# Shaping a nanobody for a DUF3303 protein from Thermoplasma

A surface that mixes exposed backbone, greasy side chains and charges poses a chemical problem: a binder must cover the nonpolar patches while replacing the hydrogen bonds that polar groups made with water. This site, on a DUF3303 domain-containing protein from Thermoplasma, spread all three across helices, a strand and loops.

Target sequence: MAFVIFKSKGDDENAINNFLQEDRVSRMTVLKRDGSMYGEDGTIYLFEGNDEAVNYVKSIKPASMVELDSKEAEKIYRKIKEENDNAEEGMGFVFG

Starting nanobody: QVQLVESGGGLVQAGGSLRLSCAASGRTSNLYAMGWFRQAPGKEREFVAAIRLSSGTTYYADSVKGRFTISRDNAKNTVYLQMNSLKPEDTAVYYCAATIIRIGPVTKPSDYLYWGQGTQVTVSS

Folding the sequences together gives this model.
């Protein structure tokens, strides 16, 4: 399971929403968090998938989103995973 | 590419009941939550109720808690809003919304990616 975390630099909601609705992106697991809880300005978005899917979202992300440094991303990823496990707010649900 | 179709709106007397439906079609397998928002003339769109589709966890605005119930039928990819004890201040266009974004409370319009066309609910005194 690979992941990437982007930070939103500005108020570009339309571009971000179009990105999130893109066919391959919308099939990934996507989490959204207020960055201040993790020492970051703005909003952070976590994408989970295989290596190919993660590379794809990096290639098409809006210019307003910035990829976090891998060391910081790892720390944030682990904290988010701990929160989801404790909160019983499911991961990997399939509705259908 | 998710389409949402609301139904069940109409005119009802105060104290009455209505049941709204929202059917989701298209790429629905990755939907995380669905919900209802409403907008009265001259006011901003406000949260009404939401449900996390897998767990069934529900969220309600304080103004409707105890009167409205959101539910789901996963087999039909449909959510319902049962509105009881309706008041004139419930008059609004009601919008169904859906999102793939995994976030805690799913109560903000900005958390929702897909929106229906809306259905009018009018509560007369």
């Amino acid at each position: 399971m690979a992941f990437v975390i982007f930070k939103s630099k500005g108020d570009d909601e339309n571009a971000i929403n179009n990105f999130l609705q893109e066919d391959r992106v919308s099939r990934m697991t996507v989490l959204k968090r207020d960055g201040s809880m993790y020492g970051e300005d703005g909003t952070i978005y976590l994408f989970e998938g295989n290596d190919e899917a993660v590379n794809y979202v990096k290639s098409i992300k809006p210019a307003s989103m910035v990829e976090l440094d891998s060391k910081e991303a790892e720390k944030i990823y682990r904290k988010i995973k701990e929160e989801n496990d404790n909160a019983e707010e499911g991961m990997g649900f399939v509705f259908g | 590419q998710v389409q949402l179709v609301e139904s069940g709106g109409g005119l009802v007397q105060a104290g009455g009941s209505l049941r709204l439906s929202c059917a989701a079609s298209g790429r629905t397998s990755n939907l995380y939550a669905m919900g209802w928002f409403r907008q009265a003339p001259g006011k901003e769109r406000e949260f009404v109720a939401a449900i996390r589709l897998s767990s069934g966890t529900t969220y309600y605005a304080d103004s409707v808690k105890g009167r409205f119930t959101i539910s789901r039928d996963n087999a039909k990819n449909t959510v319902y809003l049962q509105m009881n004890s309706l008041k004139p201040e419930d008059t609004a266009v009601y919008y169904c919304a859906a999102t793939i974004i995994r976030i805690g409370p799913v109560t903000k319009p900005s958390d929702y990616l897909y929106w229906g066309q809306g259905t009018q609910v009018t509560v007369s005194s």

The structures and binding effects described here were all computed, and none was measured. Residues are numbered sequentially along each chain, without an antibody numbering scheme. Each step made one replacement in the working design, the best nanobody so far, and was compared with it.

Of the nanobody's three binding loops, CDR3 initially made most of the contacts. Its Arg102 paired backbone to backbone with target Val30 and Lys32, while its Leu113 lay against a target helix.

## Step 1: isoleucine 100 to valine

Predicted affinity decreased sharply with valine at this CDR3 position. Isoleucine had rested against target Ser26, whereas the variant could not be placed reliably on the target. Removing a single methyl group may have weakened an already marginal fit.

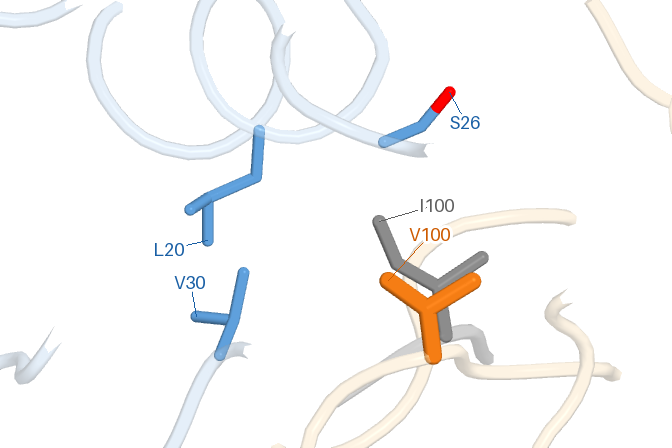
Isoleucine 100 to valine near target Leu20, Ser26 and Val30, with the old side chain gray, the new one orange and target residues blue. Dashes in these pictures mark polar contacts in a single prediction; the text follows the consensus of the predictions, so the two can differ.

## Step 2: leucine 31 to isoleucine

This CDR1 replacement made the nanobody much less likely to bind, by the model. Leucine had only grazed target Phe95, yet isoleucine left no dependable binding arrangement. So faint a contact does not explain the loss; branching nearer the backbone may have disturbed the loop.

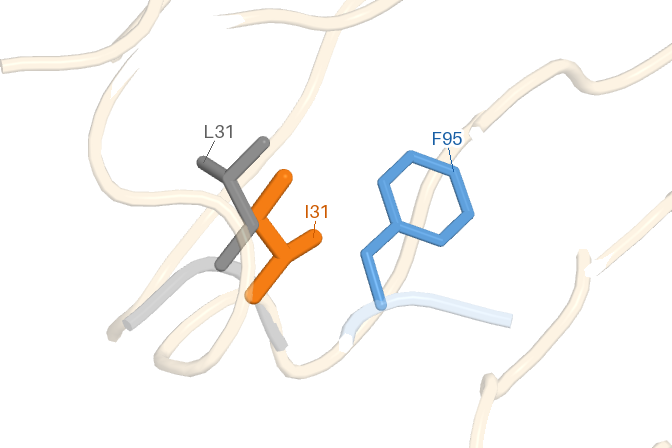
Leucine 31 to isoleucine, beside target Phe95.

## Step 3: serine 54 to tryptophan

Tryptophan in CDR2 decreased predicted affinity. Serine had made no lasting target contact, and the new ring leaned on target Met91. That nonpolar pairing looked reasonable, but accommodating the bulk perhaps cost more than it returned.

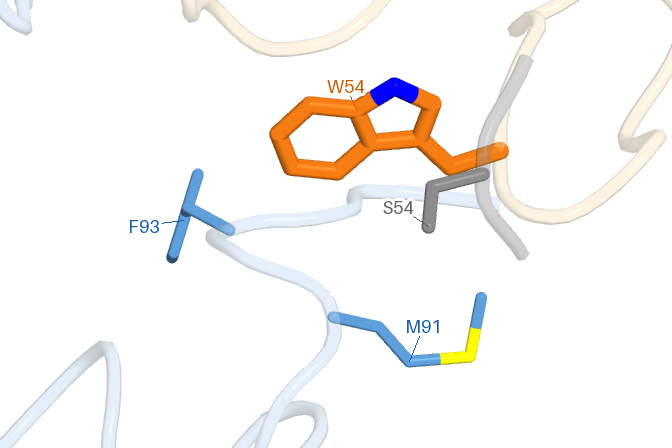
Serine 54 to tryptophan, with target Met91 and Phe93.

## Step 4: glycine 104 to valine

Predicted affinity increased with valine in CDR3, and it entered the working design. Glycine had brushed target Glu89; valine held no consistent contact, although the nanobody shifted on the target. Since glycine permits unusually many backbone conformations, the gain plausibly came from restraining the loop.

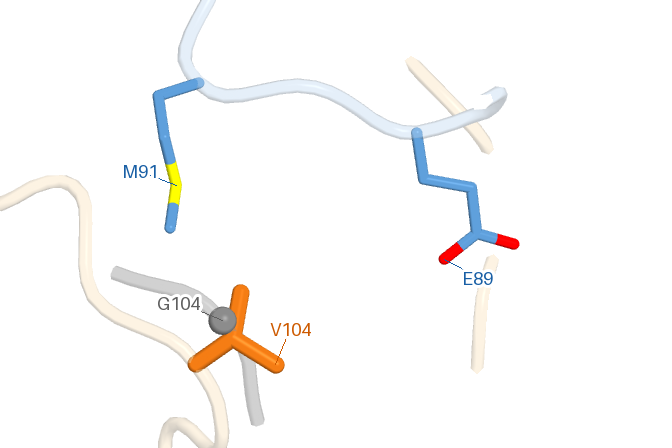
Glycine 104 to valine, near target Glu89 and Met91.

## Step 5: tyrosine 32 to phenylalanine

Removing this CDR1 hydroxyl left predicted affinity about the same, so tyrosine stayed. Neither ring touched the target persistently, suggesting that the hydroxyl had little to do at the interface.

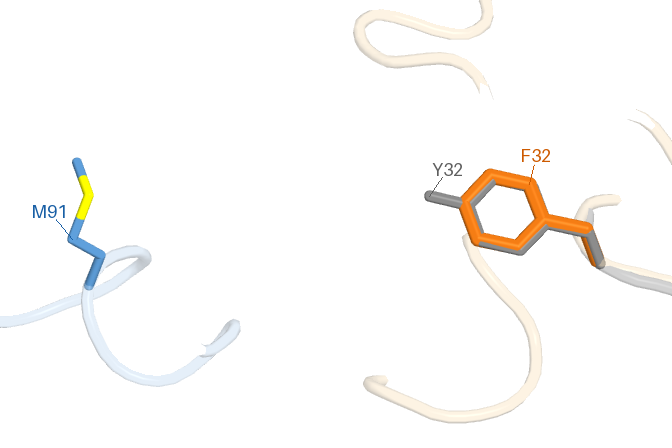
Tyrosine 32 to phenylalanine, with target Met91.

## Step 6: leucine 113 to serine

By the model, serine here in CDR3 made binding far less likely. Leucine had nestled against target Asn17, Leu20 and Gln21, with its backbone hydrogen-bonded to Gln21. The variant had no trustworthy placement, probably because a short polar side chain could not cover that helical patch.

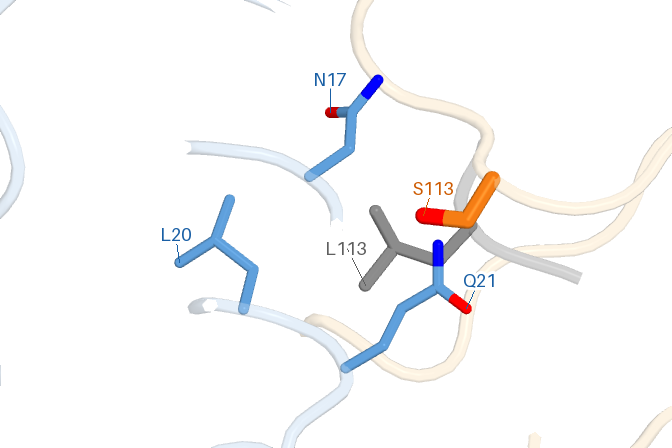
Leucine 113 to serine, facing target Asn17, Leu20 and Gln21.

## Step 7: aspartate 111 to asparagine

Neutralizing this CDR3 residue decreased predicted affinity. Its salt bridge with target Lys32 became a hydrogen bond, giving up the attraction between opposite charges. Binder Arg102 also lost its backbone bond to that lysine, while binder Ile103 gained one to target Arg33 and nearby packing rearranged. Charge may therefore have been only part of the cost.

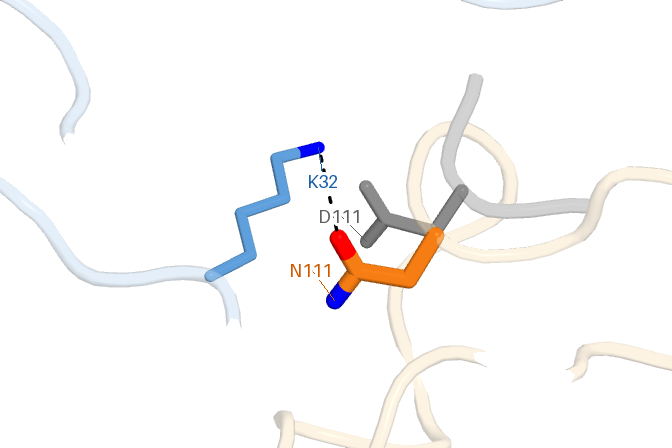
Aspartate 111 to asparagine, beside target Lys32.

## Step 8: tyrosine 112 to proline

A large decrease in predicted affinity followed this CDR3 replacement. Tyrosine had scarcely reached target Asn17, but with proline the model could not settle on a complex. Proline restricts the backbone and lacks an amide hydrogen, so it may have displaced its contacting neighbours, binder Asp111 and Leu113.

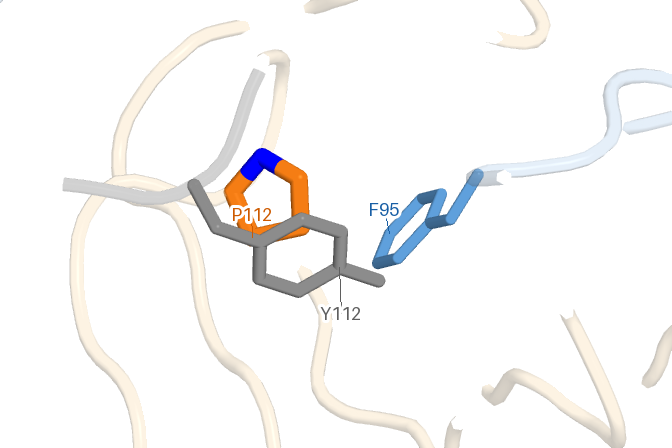
Tyrosine 112 to proline, shown with target Phe95.

## Step 9: isoleucine 100 to tyrosine

With tyrosine, the nanobody was more likely to bind, by the model, and the replacement was kept. Isoleucine had by now touched target Ser26 and Val30. Tyrosine retained both, reached target Leu20 and hydrogen-bonded to its backbone, suggesting a good match between a hydroxyl-tipped ring and this partly polar patch.

As the nanobody shifted, its Arg27 gained a hydrogen bond to target Ser26, and its Ile101 met target Val30. The improvement came despite losing the bond from binder Asn30 to target Met28 and the salt bridge from binder Asp111.

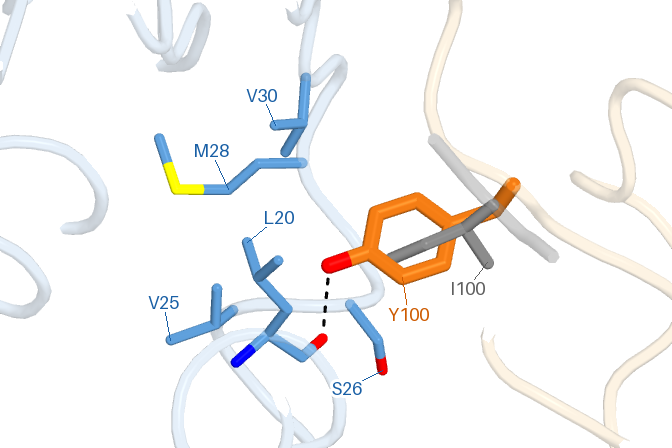
Isoleucine 100 to tyrosine, among target Leu20, Val25, Ser26, Met28 and Val30.

## Step 10: leucine 113 to phenylalanine

Predicted affinity decreased with the larger side chain. Phenylalanine met the same target residues, Asn17, Leu20 and Gln21, but binder Tyr114 lost target Gln21 and binder Ile101 lost target Lys32. New contacts elsewhere, including a hydrogen bond from binder Ser110 to target Glu13, did not compensate. Together with the serine result, this suggested a patch sized for leucine.

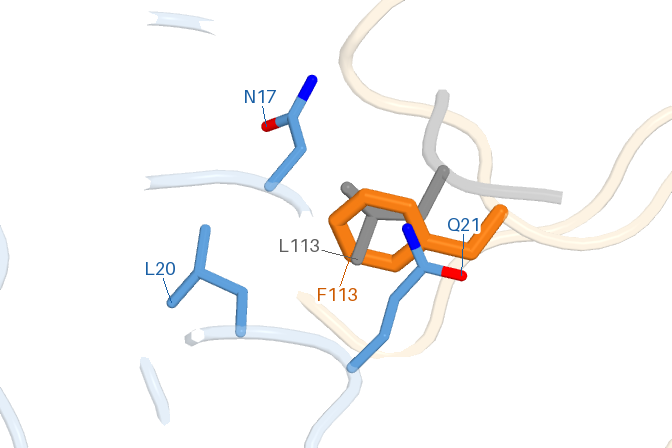
Leucine 113 to phenylalanine, against target Asn17, Leu20 and Gln21.

## Step 11: isoleucine 103 to serine

Serine in CDR3 increased predicted affinity and joined the working design. Both side chains lay against target Lys32, but the nanobody repositioned. Its Val104 gained a backbone-to-backbone hydrogen bond with that lysine and contact with target Arg33, and its Asp111 recovered the salt bridge. A smaller, polar residue probably let the loop settle against the charged strand.

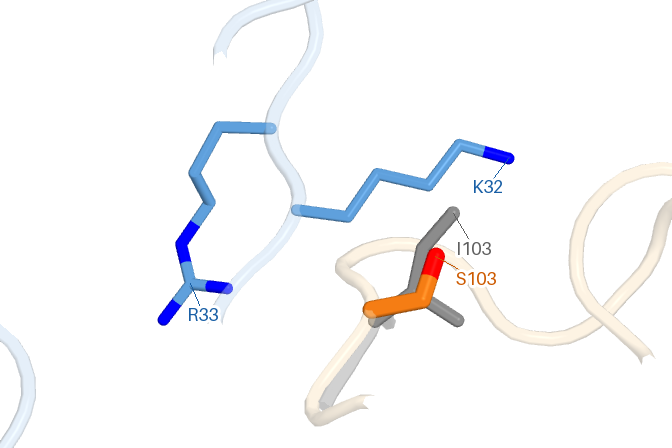
Isoleucine 103 to serine, beside target Lys32 and Arg33.

## Step 12: proline 105 to alanine

Alanine in CDR3 made no appreciable difference to predicted affinity and was not kept. Proline's faint contact with target Phe95 vanished, the nanobody shifted, and binder Ser103, Val104 and Asp111 lost interactions with target Lys32. The contacts do not explain why this cost so little.

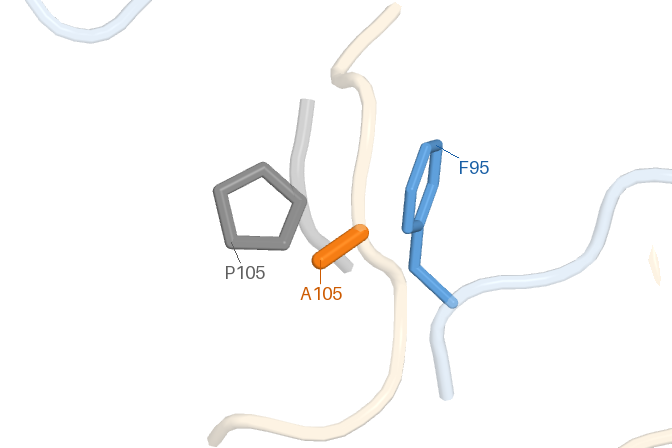
Proline 105 to alanine, near target Phe95.

## Step 13: serine 103 to threonine

The model found threonine about as likely to bind, and serine remained. Each rested against target Lys32. An extra methyl group was apparently tolerated while the residue stayed small and polar.

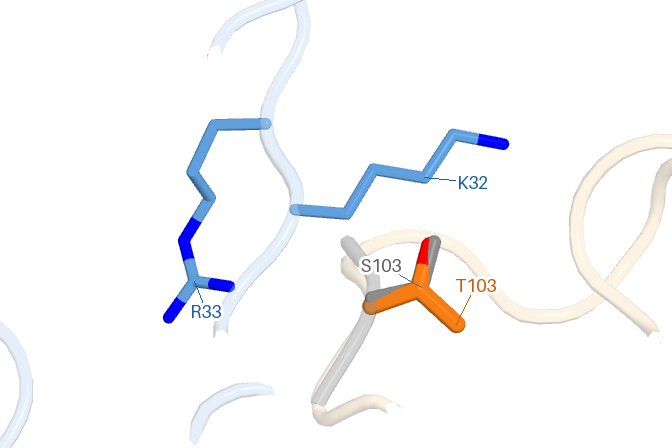
Serine 103 to threonine, with target Lys32 and Arg33.

## Step 14: tyrosine 100 to proline

Proline decreased predicted affinity. It made no sustained target contact, surrendering tyrosine's hydrogen bond and its packing against target Leu20, Ser26 and Val30. Its compact ring presumably could not span the gap.

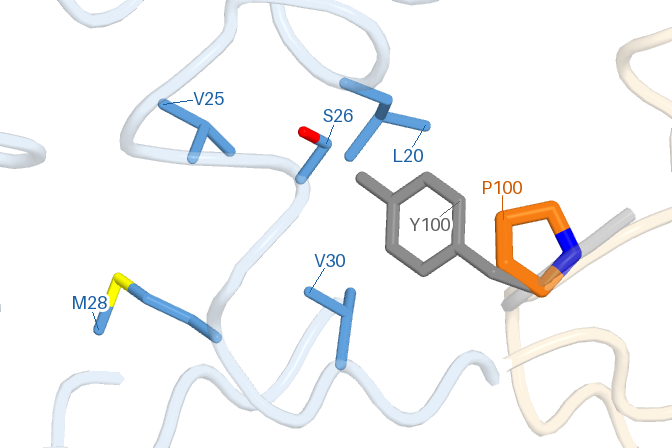
Tyrosine 100 to proline, near target Leu20, Val25, Ser26, Met28 and Val30.

## Step 15: valine 104 to isoleucine

Predicted affinity held steady, and valine was retained. Isoleucine preserved the backbone bond to target Lys32 and contact with target Arg33, but not the contacts valine had by now made with target Phe93 and Phe95. Those aromatic contacts seemed dispensable.

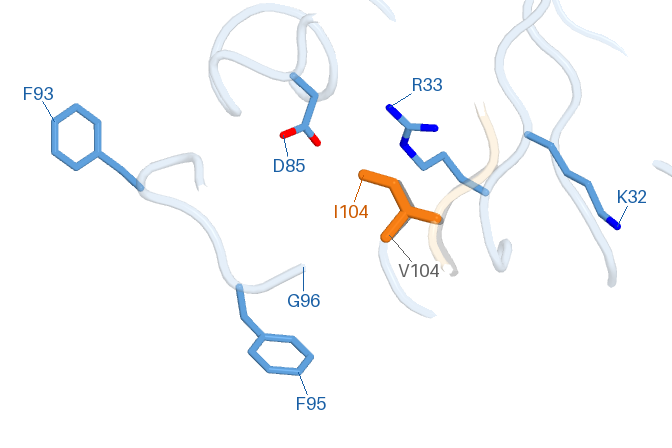
Valine 104 to isoleucine, with target Lys32, Arg33, Asp85, Phe93, Phe95 and Gly96.

## Step 16: tyrosine 100 to phenylalanine

Without the hydroxyl, the nanobody was much less likely to bind, by the model. It shifted, and the ring kept only target Ser26, losing target Val30 and both interactions with target Leu20. The hydroxyl probably anchored the ring. Phenylalanine fared worse even than proline, perhaps because unanchored bulk disturbed the fit.

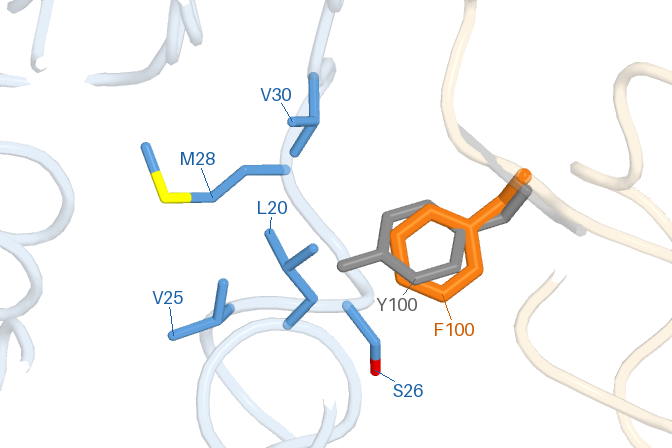
Tyrosine 100 to phenylalanine, among target Leu20, Val25, Ser26, Met28 and Val30.

## Step 17: valine 104 to serine

Serine left predicted affinity essentially unchanged and was not adopted. Valine's backbone bond and packing gave way to glancing contacts with target Lys32 and Arg33. In the shifted complex, binder Ser103 lost target Lys32, while binder Arg52 gained a possibly compensating salt bridge with target Glu89. The similar results for valine, isoleucine and serine suggested that replacing glycine mattered more than hydrophobicity.

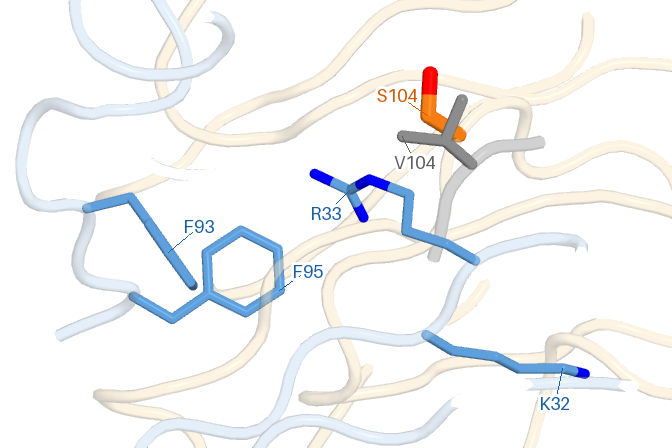
Valine 104 to serine, near target Lys32, Arg33, Phe93 and Phe95.

## Step 18: proline 105 to isoleucine

The modelled likelihood of binding hardly moved, so proline stayed. Isoleucine lost the light touch on target Phe95, and binder Val104 lost its backbone bond to target Lys32. As with alanine, that bond appeared nonessential.

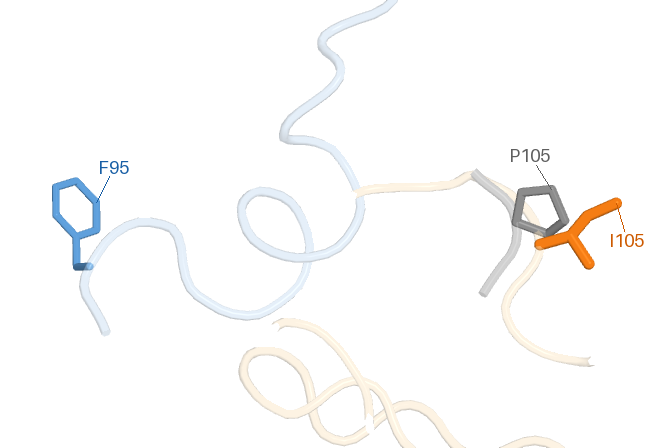
Proline 105 to isoleucine, beside target Phe95.

## Step 19: tyrosine 59 to glutamate

Glutamate in CDR2 gave about the same predicted affinity, and tyrosine was kept. The ring had lain against target Val94, whereas glutamate only skimmed target Phe95. This nonpolar contact apparently contributed little.

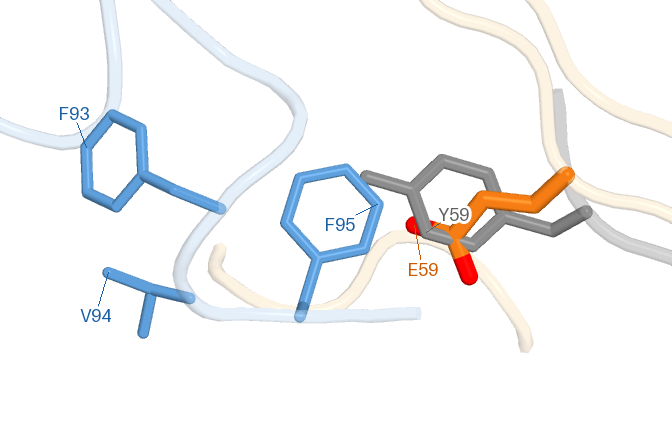
Tyrosine 59 to glutamate, with target Phe93, Val94 and Phe95.

## The final design and the target's preferences

The best design carried three replacements: glycine 104 to valine, isoleucine 100 to tyrosine and isoleucine 103 to serine. Its interface was modelled with confidence, and its predicted affinity was far higher than at the start.

Final nanobody: QVQLVESGGGLVQAGGSLRLSCAASGRTSNLYAMGWFRQAPGKEREFVAAIRLSSGTTYYADSVKGRFTISRDNAKNTVYLQMNSLKPEDTAVYYCAATYIRSVPVTKPSDYLYWGQGTQVTVSS

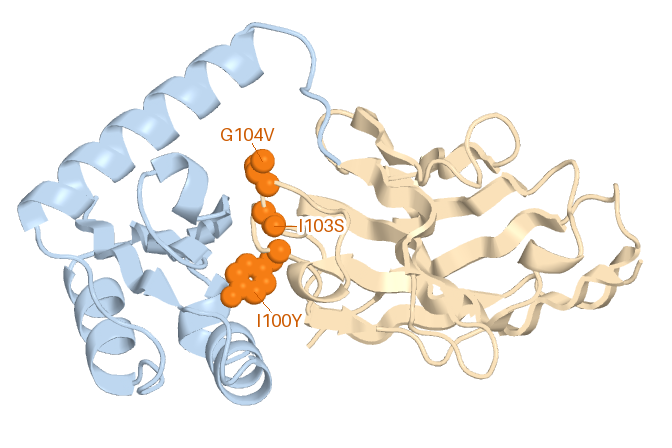
The whole final complex, with the target pale blue, the nanobody pale orange and side chains differing from the start as orange spheres.

The predictions favor an interface carried by CDR3. At binder position 100 they favor tyrosine, whose ring covered target Leu20, Ser26 and Val30 and whose hydroxyl could bond to the backbone. At 113 they favor leucine against the target helix. Binder Arg102, never varied, supplied backbone pairing with the target strand. Around target Lys32, the preferred binder residues were serine or threonine at 103, something other than glycine at 104, and aspartate over asparagine at 111.

Binder positions 32, 59 and 105 tolerated the replacements tried. The predictions argue against valine, proline or phenylalanine at 100, serine or phenylalanine at 113, and tryptophan at 54. They also disfavor isoleucine at 31 and proline at 112, where residues that hardly met the target may have held the binding loops in shape.